The site on this Aliarcobacter butzleri phage tail assembly protein posed an awkward chemical problem: helices, strand edges and a short loop mixed nonpolar surface with exposed backbone and charges of both signs. A nanobody had to cover it while compensating any polar groups it stripped of water.

Target sequence: MNTTGSEKVKAYIGDMELEFETPLNVGGKEISKITLREPTVEDLEAVEHMESKLRQTYTIIANIGGFTVDEVRKFPSQVFMRLQEKVSPFLF

Starting nanobody: EVQLVESGGGLVQPGRSLTLSCAASGFFFSISIWGWYRQAPGKQRELVAAISRGGANYADSVKGRFTISRDNAKNSIYLQMNSLRPEDTALYYCAKLLSAGGDGRPSVIPLYWGQGTQVTVSS

Predicted complex (target, then binder):
Amino acid sequence: MNTTGSEKVKAYIGDMELEFETPLNVGGKEISKITLREPTVEDLEAVEHMESKLRQTYTIIANIGGFTVDEVRKFPSQVFMRLQEKVSPFLF
Amino acid sequence: EVQLVESGGGLVQPGRSLTLSCAASGFFFSISIWGWYRQAPGKQRELVAAISRGGANYADSVKGRFTISRDNAKNSIYLQMNSLRPEDTALYYCAKLLSAGGDGRPSVIPLYWGQGTQVTVSS
């Protein structure tokens, strides 16, 4: 195990995308793709006070995807679970 | 690091129309939530309209008269105001919003906003 010397990493992993064969209906608008930006520490801080992991997760997804929480809460659960899987490496 | 510059305000007669514009700088314009707030003399700043990837939402007092839109190519947000009334007189602010609802609280809160543009509807 190397505990000295420098470590080289990518600073950014980049955007995450979920594309639909048939459009997702969000508030009456049809969308074919959700793009999530990479979360920041600020995004994590904005939800740290929430007691529910589910609420923390859908709030982060809302903010990094450009949706309101009310919109995300109405996604089909399988869509949400796929988004959660994509963001999980950035969460505690 | 987000800069917002509102324009298009002015003095108009009741029943007329006006379009407000907001130039936004910074990252992530197309996947952010944007809104317009207004503050009338002696009142608190109130949300007028918001736009997300899922569409637009409006305060009841402006529904049917105002339309929020955005142009991702120009990094710009617009508020089309039709059938203006004297009670629409206010300083109007463009804002970048953070989503924060889910427990009965307001579903969006302002994270950044600009200097505002004055709209006066004279009677």
């Amino acid at each position: 195990m190397n505990t000295t010397g420098s470590e080289k990493v990518k600073a950014y992993i980049g955007d995450m995308e979920l594309e639909f064969e048939t459009p997702l209906n969000v508030g009456g608008k049809e969308i074919s793709k959700i793009t999530l930006r990479e979360p920041t520490v600020e995004d994590l801080e904005a939800v740290e006070h929430m007691e529910s992991k589910l609420r923390q997760t859908y709030t982060i997804i809302a903010n990094i995807g450009g949706f309101t929480v009310d919109e995300v809460r109405k996604f089909p659960s399988q869509v949400f679970m796929r988004l959660q899987e994509k963001v999980s490496p950035f969460l505690f | 690091e987000v800069q917002l510059v509102e324009s298009g305000g002015g003095l108009v007669q009741p029943g007329r129309s006006l379009t407000l514009s907001c130039a936004a700088s910074g990252f992530f314009f197309s996947i952010s939530i944007w809104g317009w707030y207004r503050q009338a003399p002696g009142k608190q700043r109130e949300l007028v309209a918001a736009i997300s990837r899922g569409g637009a939402n409006y305060a009841d007092s402006v529904k049917g008269r105002f339309t929020i839109s955005r142009d991702n190519a120009k990094n710009s947000i617009y508020l089309q105001m039709n059938s203006l009334r004297p009670e629409d007189t206010a300083l109007y602010y463009c804002a970048k919003l953070l989503s924060a609802g889910g427990d009965g609280r307001p579903s969006v809160i302002p994270l950044y906003w600009g200097q505002g543009t004055q709209v006066t509807v004279s009677s």

All structures and binding outcomes here were computed, with no measured affinities behind them. Residues are numbered sequentially along each chain, not by an antibody scheme.

## Variant 1: I33S

Ile33, in the nanobody's CDR1, lay across the target's Gly66, Phe67 and Thr68. Serine was predicted to weaken binding greatly. No reliable complex emerged, probably because a small hydroxyl side chain could not replace that nonpolar cover.

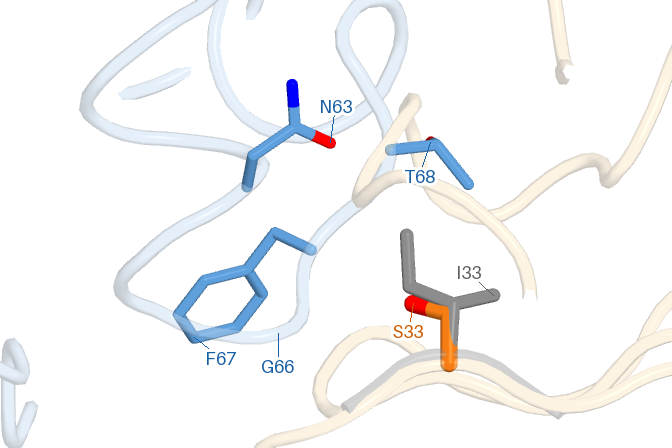
I33S overlaid on the parent's pose near target Gly66, Phe67 and Thr68, with the old side chain gray, the new one orange and target residues blue. In every panel, a dashed line is a polar contact in that particular model; the text goes by what most predictions agree on, which may be fewer bonds.

## Variant 2: V108Y

Val108 in CDR3 only grazed target Thr68. Predicted affinity was higher with tyrosine, and this variant became the parent. The ring also made little contact, although the binder's Gly102 backbone gained a hydrogen bond to target Arg73. The benefit may have been indirect, through the shape of CDR3.

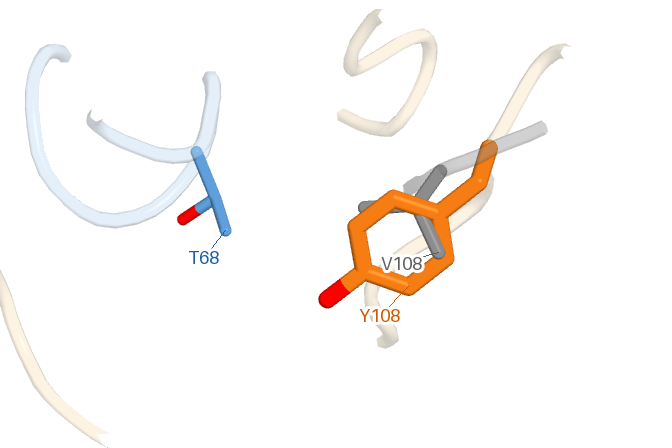
V108Y beside target Thr68.

## Variant 3: Y108A

The new Tyr108, at the edge of target Thr68, was cut back to alanine. This was expected to hurt badly, and the binding mode became uncertain. So light a contact hardly explained the loss; bulk here perhaps supported the loop.

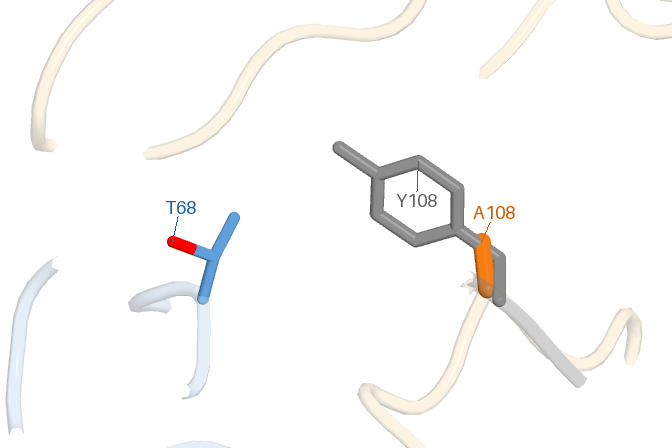
Y108A beside target Thr68.

## Variant 4: I31Y

The binder's Ile31, in CDR1, leaned on target Arg37 and shared a backbone hydrogen bond with Gly66. Tyrosine left predicted affinity essentially unchanged and was not kept. It preserved both interactions, reached target Thr35 and hydrogen-bonded to Asp15, gains that may merely have repaid the cost of desolvation.

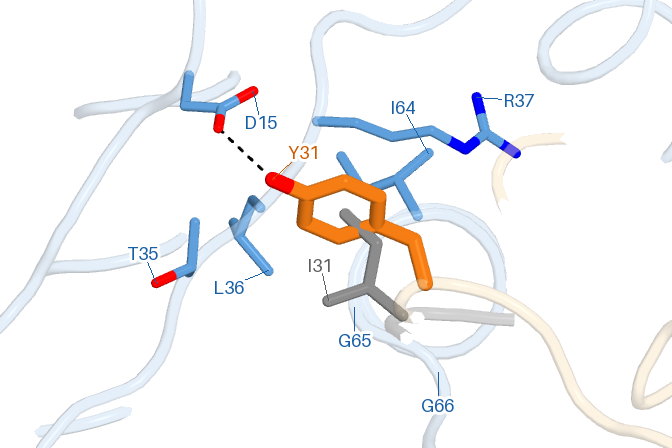
I31Y among target Asp15, Thr35, Arg37 and Gly66.

## Variant 5: S99G

Ser99 in CDR3 sat against target Thr68, hydrogen-bonding through its backbone to Asn63 and through its hydroxyl to the Val69 backbone. With glycine, predicted affinity was much lower. The nanobody could not be placed reliably, plausibly because the hydroxyl was gone and the loop more flexible.

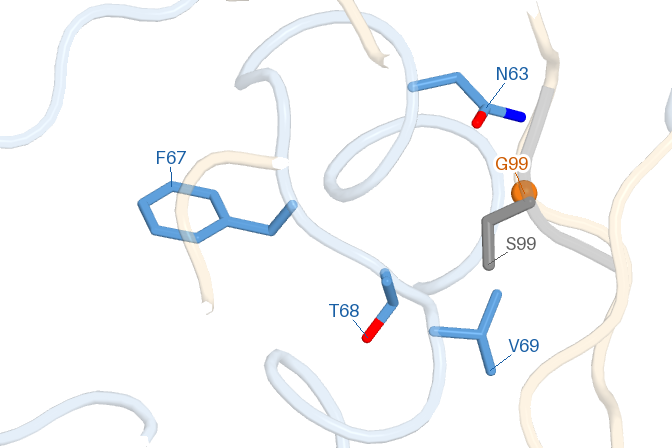
S99G overlaid on the parent's pose near target Asn63, Thr68 and Val69.

## Variant 6: I33V, S99L and L111K

In the parent, Ile33 covered target Gly66 and Phe67, Ser99 bridged target Asn63 and Val69, and CDR3's Leu111 brushed target Glu42. Together the substitutions were predicted to weaken binding sharply, leaving no credible pose. Loss of the serine hydroxyl was a reasonable suspect, but its effect was not isolated.

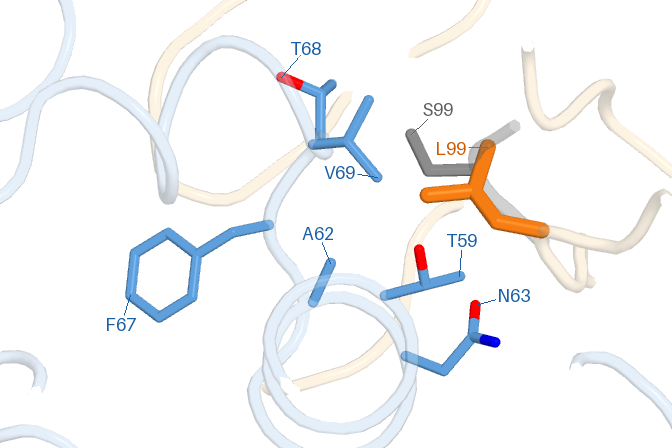
S99L near target Asn63, Thr68 and Val69.

## Variant 7: L98F

Leu98 in CDR3 rested against target Asn63. Phenylalanine was predicted to strengthen binding greatly and was carried forward. Its ring contacted target Ala46 and Thr59 as well as Asn63, suggesting that a broad, flat side chain filled this helical surface better than leucine.

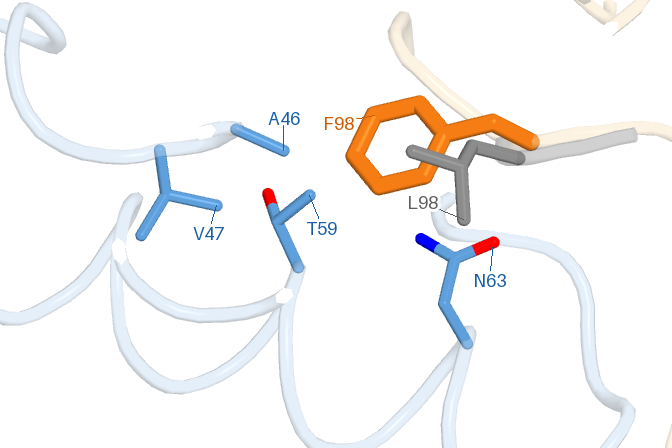
L98F among target Ala46, Val47, Thr59 and Asn63.

## Variant 8: F98E, D103N and G104R

These CDR3 substitutions replaced the ring lying on target Ala46, Thr59 and Asn63, along with two residues skimming target Asp70 and Arg73. Predicted affinity fell steeply, and no dependable complex formed in the model. Burying a carboxylate in the ring's place would be costly, though the other changes may have contributed.

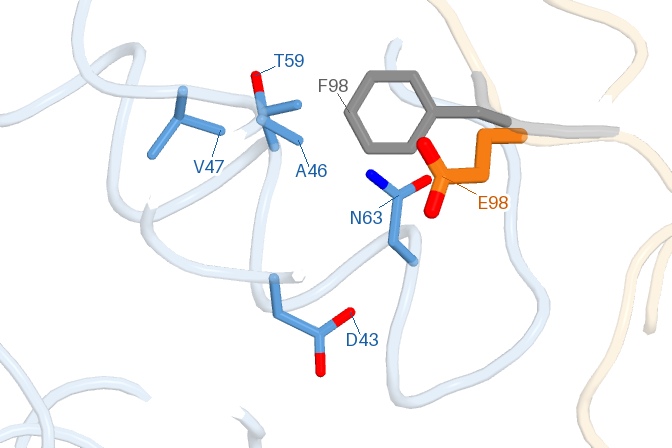
F98E near target Asp43, Ala46, Thr59 and Asn63.

## Variant 9: L97Y

Leu97 in CDR3 had only marginal contact with target Asn63. Tyrosine was expected to hurt severely. The pose became unreliable, which the parent's contacts did not explain; the larger ring may have displaced neighbouring parts of the loop.

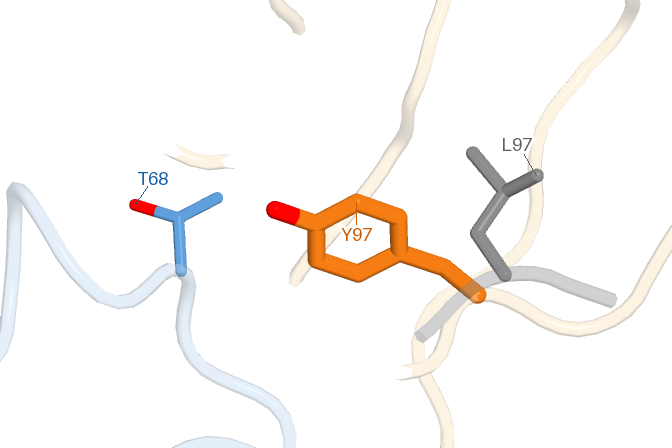
L97Y with target Thr68.

## Variant 10: R53E

Arg53 in CDR2 lay along target Gly66 and Phe67, paired its backbone with Gly66, and donated a hydrogen bond to the backbone of target Lys33. Glutamate made predicted affinity far lower. The Gly66 and Phe67 contacts survived, but the Lys33 bond disappeared and a backbone bond to target Lys29 appeared. A negative charge was probably unwelcome beside backbone carbonyls and an aromatic ring.

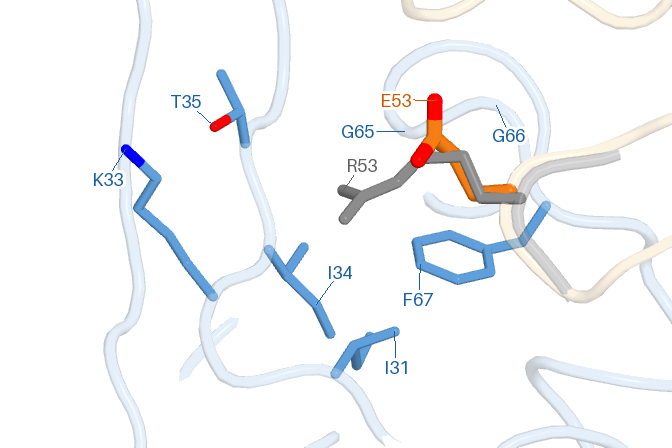
R53E near target Lys33, Gly66 and Phe67.

## Variant 11: R53D

Aspartate next replaced the same arginine, with its contacts to target Lys33, Gly66 and Phe67. Binding was again predicted to weaken greatly, this time without a trustworthy pose. The shorter acid presumably brought the same charge problem with even less nonpolar surface.

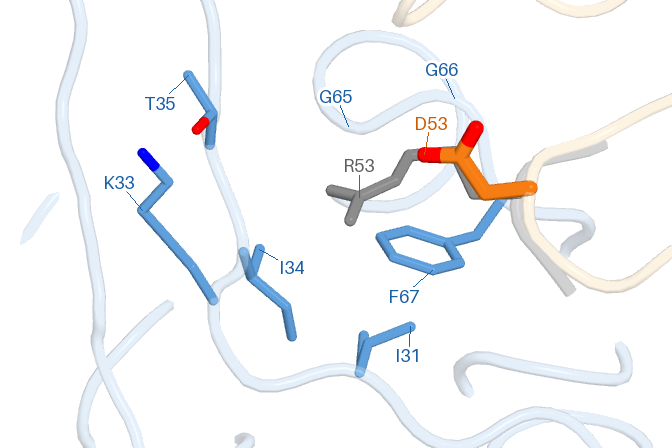
R53D near target Lys33, Gly66 and Phe67.

## Variant 12: G55Y, S99T and G102H

Gly55 in CDR2 lightly touched target Lys29 and Glu71, and Gly102 in CDR3 skirted target Val69, Asp70 and Arg73, while Ser99 bonded to target Asn63 and Val69. The combination was expected to hurt greatly and gave no convincing complex. Threonine retained a hydroxyl, so crowding by its methyl group, or by either glycine replacement, was a possible cause.

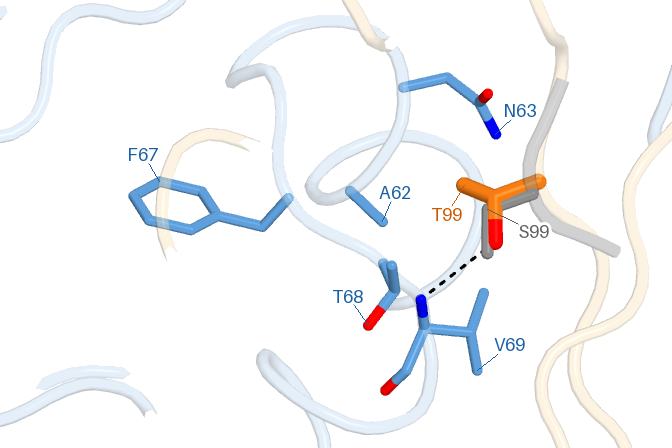
S99T near target Asn63, Thr68 and Val69.

## Variant 13: R105Q

Arg105 in CDR3 hydrogen-bonded through its backbone to target Asp70. Glutamine made no appreciable difference to predicted affinity, so the parent stayed. Only a glancing contact with Asp70 remained, suggesting that neither the bond nor the positive charge contributed much.

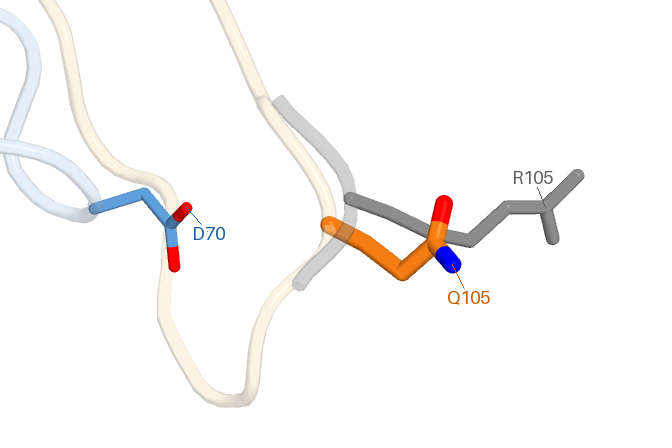
R105Q beside target Asp70.

## Variant 14: F28D, R53I and R105E

Phe28 in CDR1 lay against target Arg37, Arg53 engaged target Lys33, Gly66 and Phe67, and Arg105 bonded to target Asp70. Replacing all three was predicted to strengthen binding, giving a new parent.

Asp28 scarcely reached target Arg37, while Ile53 kept the packing and the Gly66 backbone bond without the link to Lys33. Glu105 hydrogen-bonded to target His49 and formed a salt bridge with Arg55, which also bonded to the binder's Gly101 backbone. The binder's Ile31 added contact with target Gly65, although its Lys96 came close to the like-charged target Arg37. The new polar network may have driven the gain, but no single substitution could be credited.

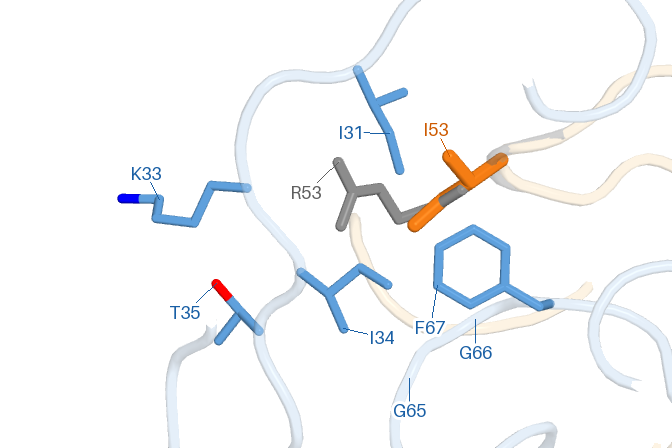
R53I near target Lys33, Gly66 and Phe67.

## Variant 15: I31N

The binder's Ile31 now touched target Arg37 and Gly65 alongside its backbone bond to Gly66. Predicted affinity was lower with asparagine. The backbone bond held, but the side-chain packing vanished, and new contact between the binder's Asp28 and target Arg37 apparently did not compensate. Asparagine was probably too short and polar.

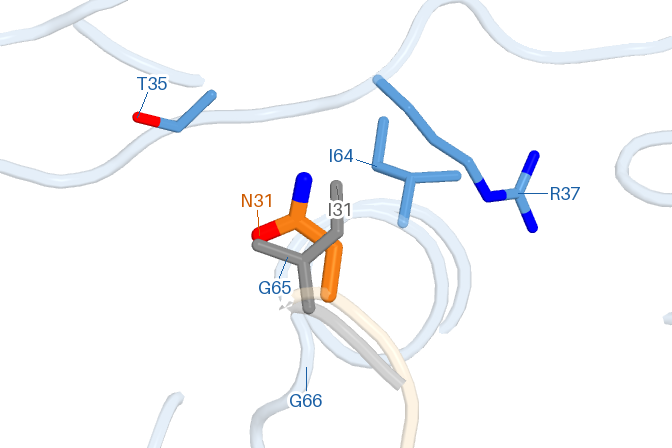
I31N near target Arg37, Gly65 and Gly66.

## Variant 16: I31K

Lysine replaced the same isoleucine against target Arg37, Gly65 and Gly66. Predicted affinity held about level, and the substitution was not adopted. Lysine kept those contacts, extended along target Thr35 and Leu36, and formed a salt bridge with Asp15. The binder's Asp28 settled against target Arg37 but also approached Asp15, a repulsion that may have offset the gains.

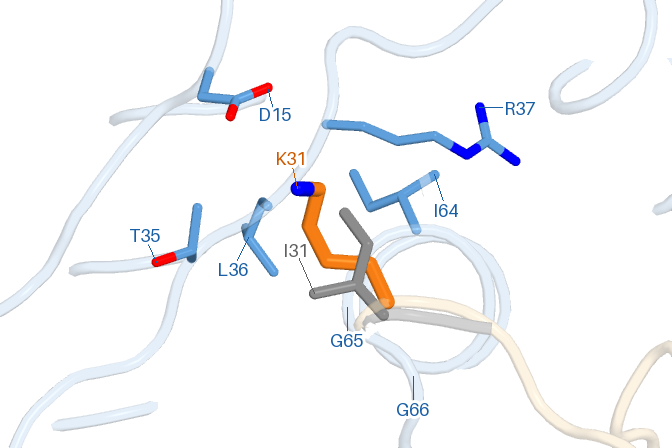
I31K among target Asp15, Thr35, Leu36 and Arg37.

## The resulting design

Variant 14 was the best overall. It carried F28D, R53I, L98F, R105E and V108Y, with a confidently modelled interface and much higher predicted affinity than the start.

Final nanobody: EVQLVESGGGLVQPGRSLTLSCAASGFDFSISIWGWYRQAPGKQRELVAAISIGGANYADSVKGRFTISRDNAKNSIYLQMNSLRPEDTALYYCAKLFSAGGDGEPSYIPLYWGQGTQVTVSS

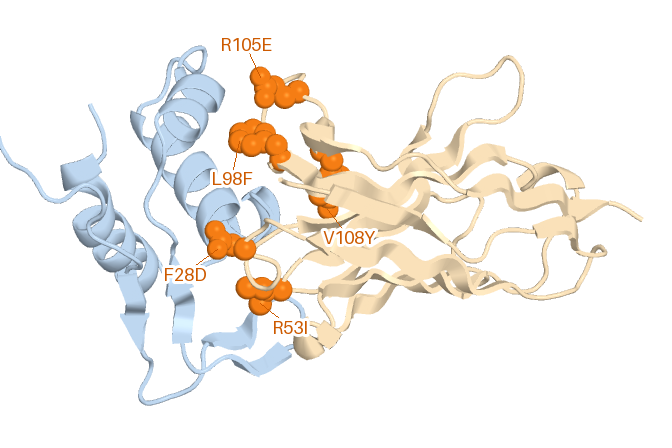
The final complex, with the target pale blue, the binder pale orange and side chains differing from the start as orange spheres.

## What this target wants

The predictions favored a binder built around the target's Asn63 to Val69 stretch. Binder positions 31 and 53 gripped target Gly66 through their backbones, nonpolar Ile33 covered the loop, and Ser52 touched target Phe67 while bonding to Glu71. In CDR3, the preference was for an aromatic ring at 98, serine's small hydroxyl at 99 and a bulky residue at 108.

Binder position 31 accepted isoleucine, tyrosine or lysine, each with enough hydrocarbon to lie on target Arg37. Position 53 accommodated arginine or isoleucine, and glutamate at 105 complemented target His49 and Arg55, although Ile53 and Glu105 were assessed only in combination.

The predictions argued against acids at 53, short polar residues at 31 or 33, glycine at 99, alanine at 108 and tyrosine at 97. Those last two positions were sensitive despite scant contact with the target, whereas extra contacts at 31 brought no predicted gain.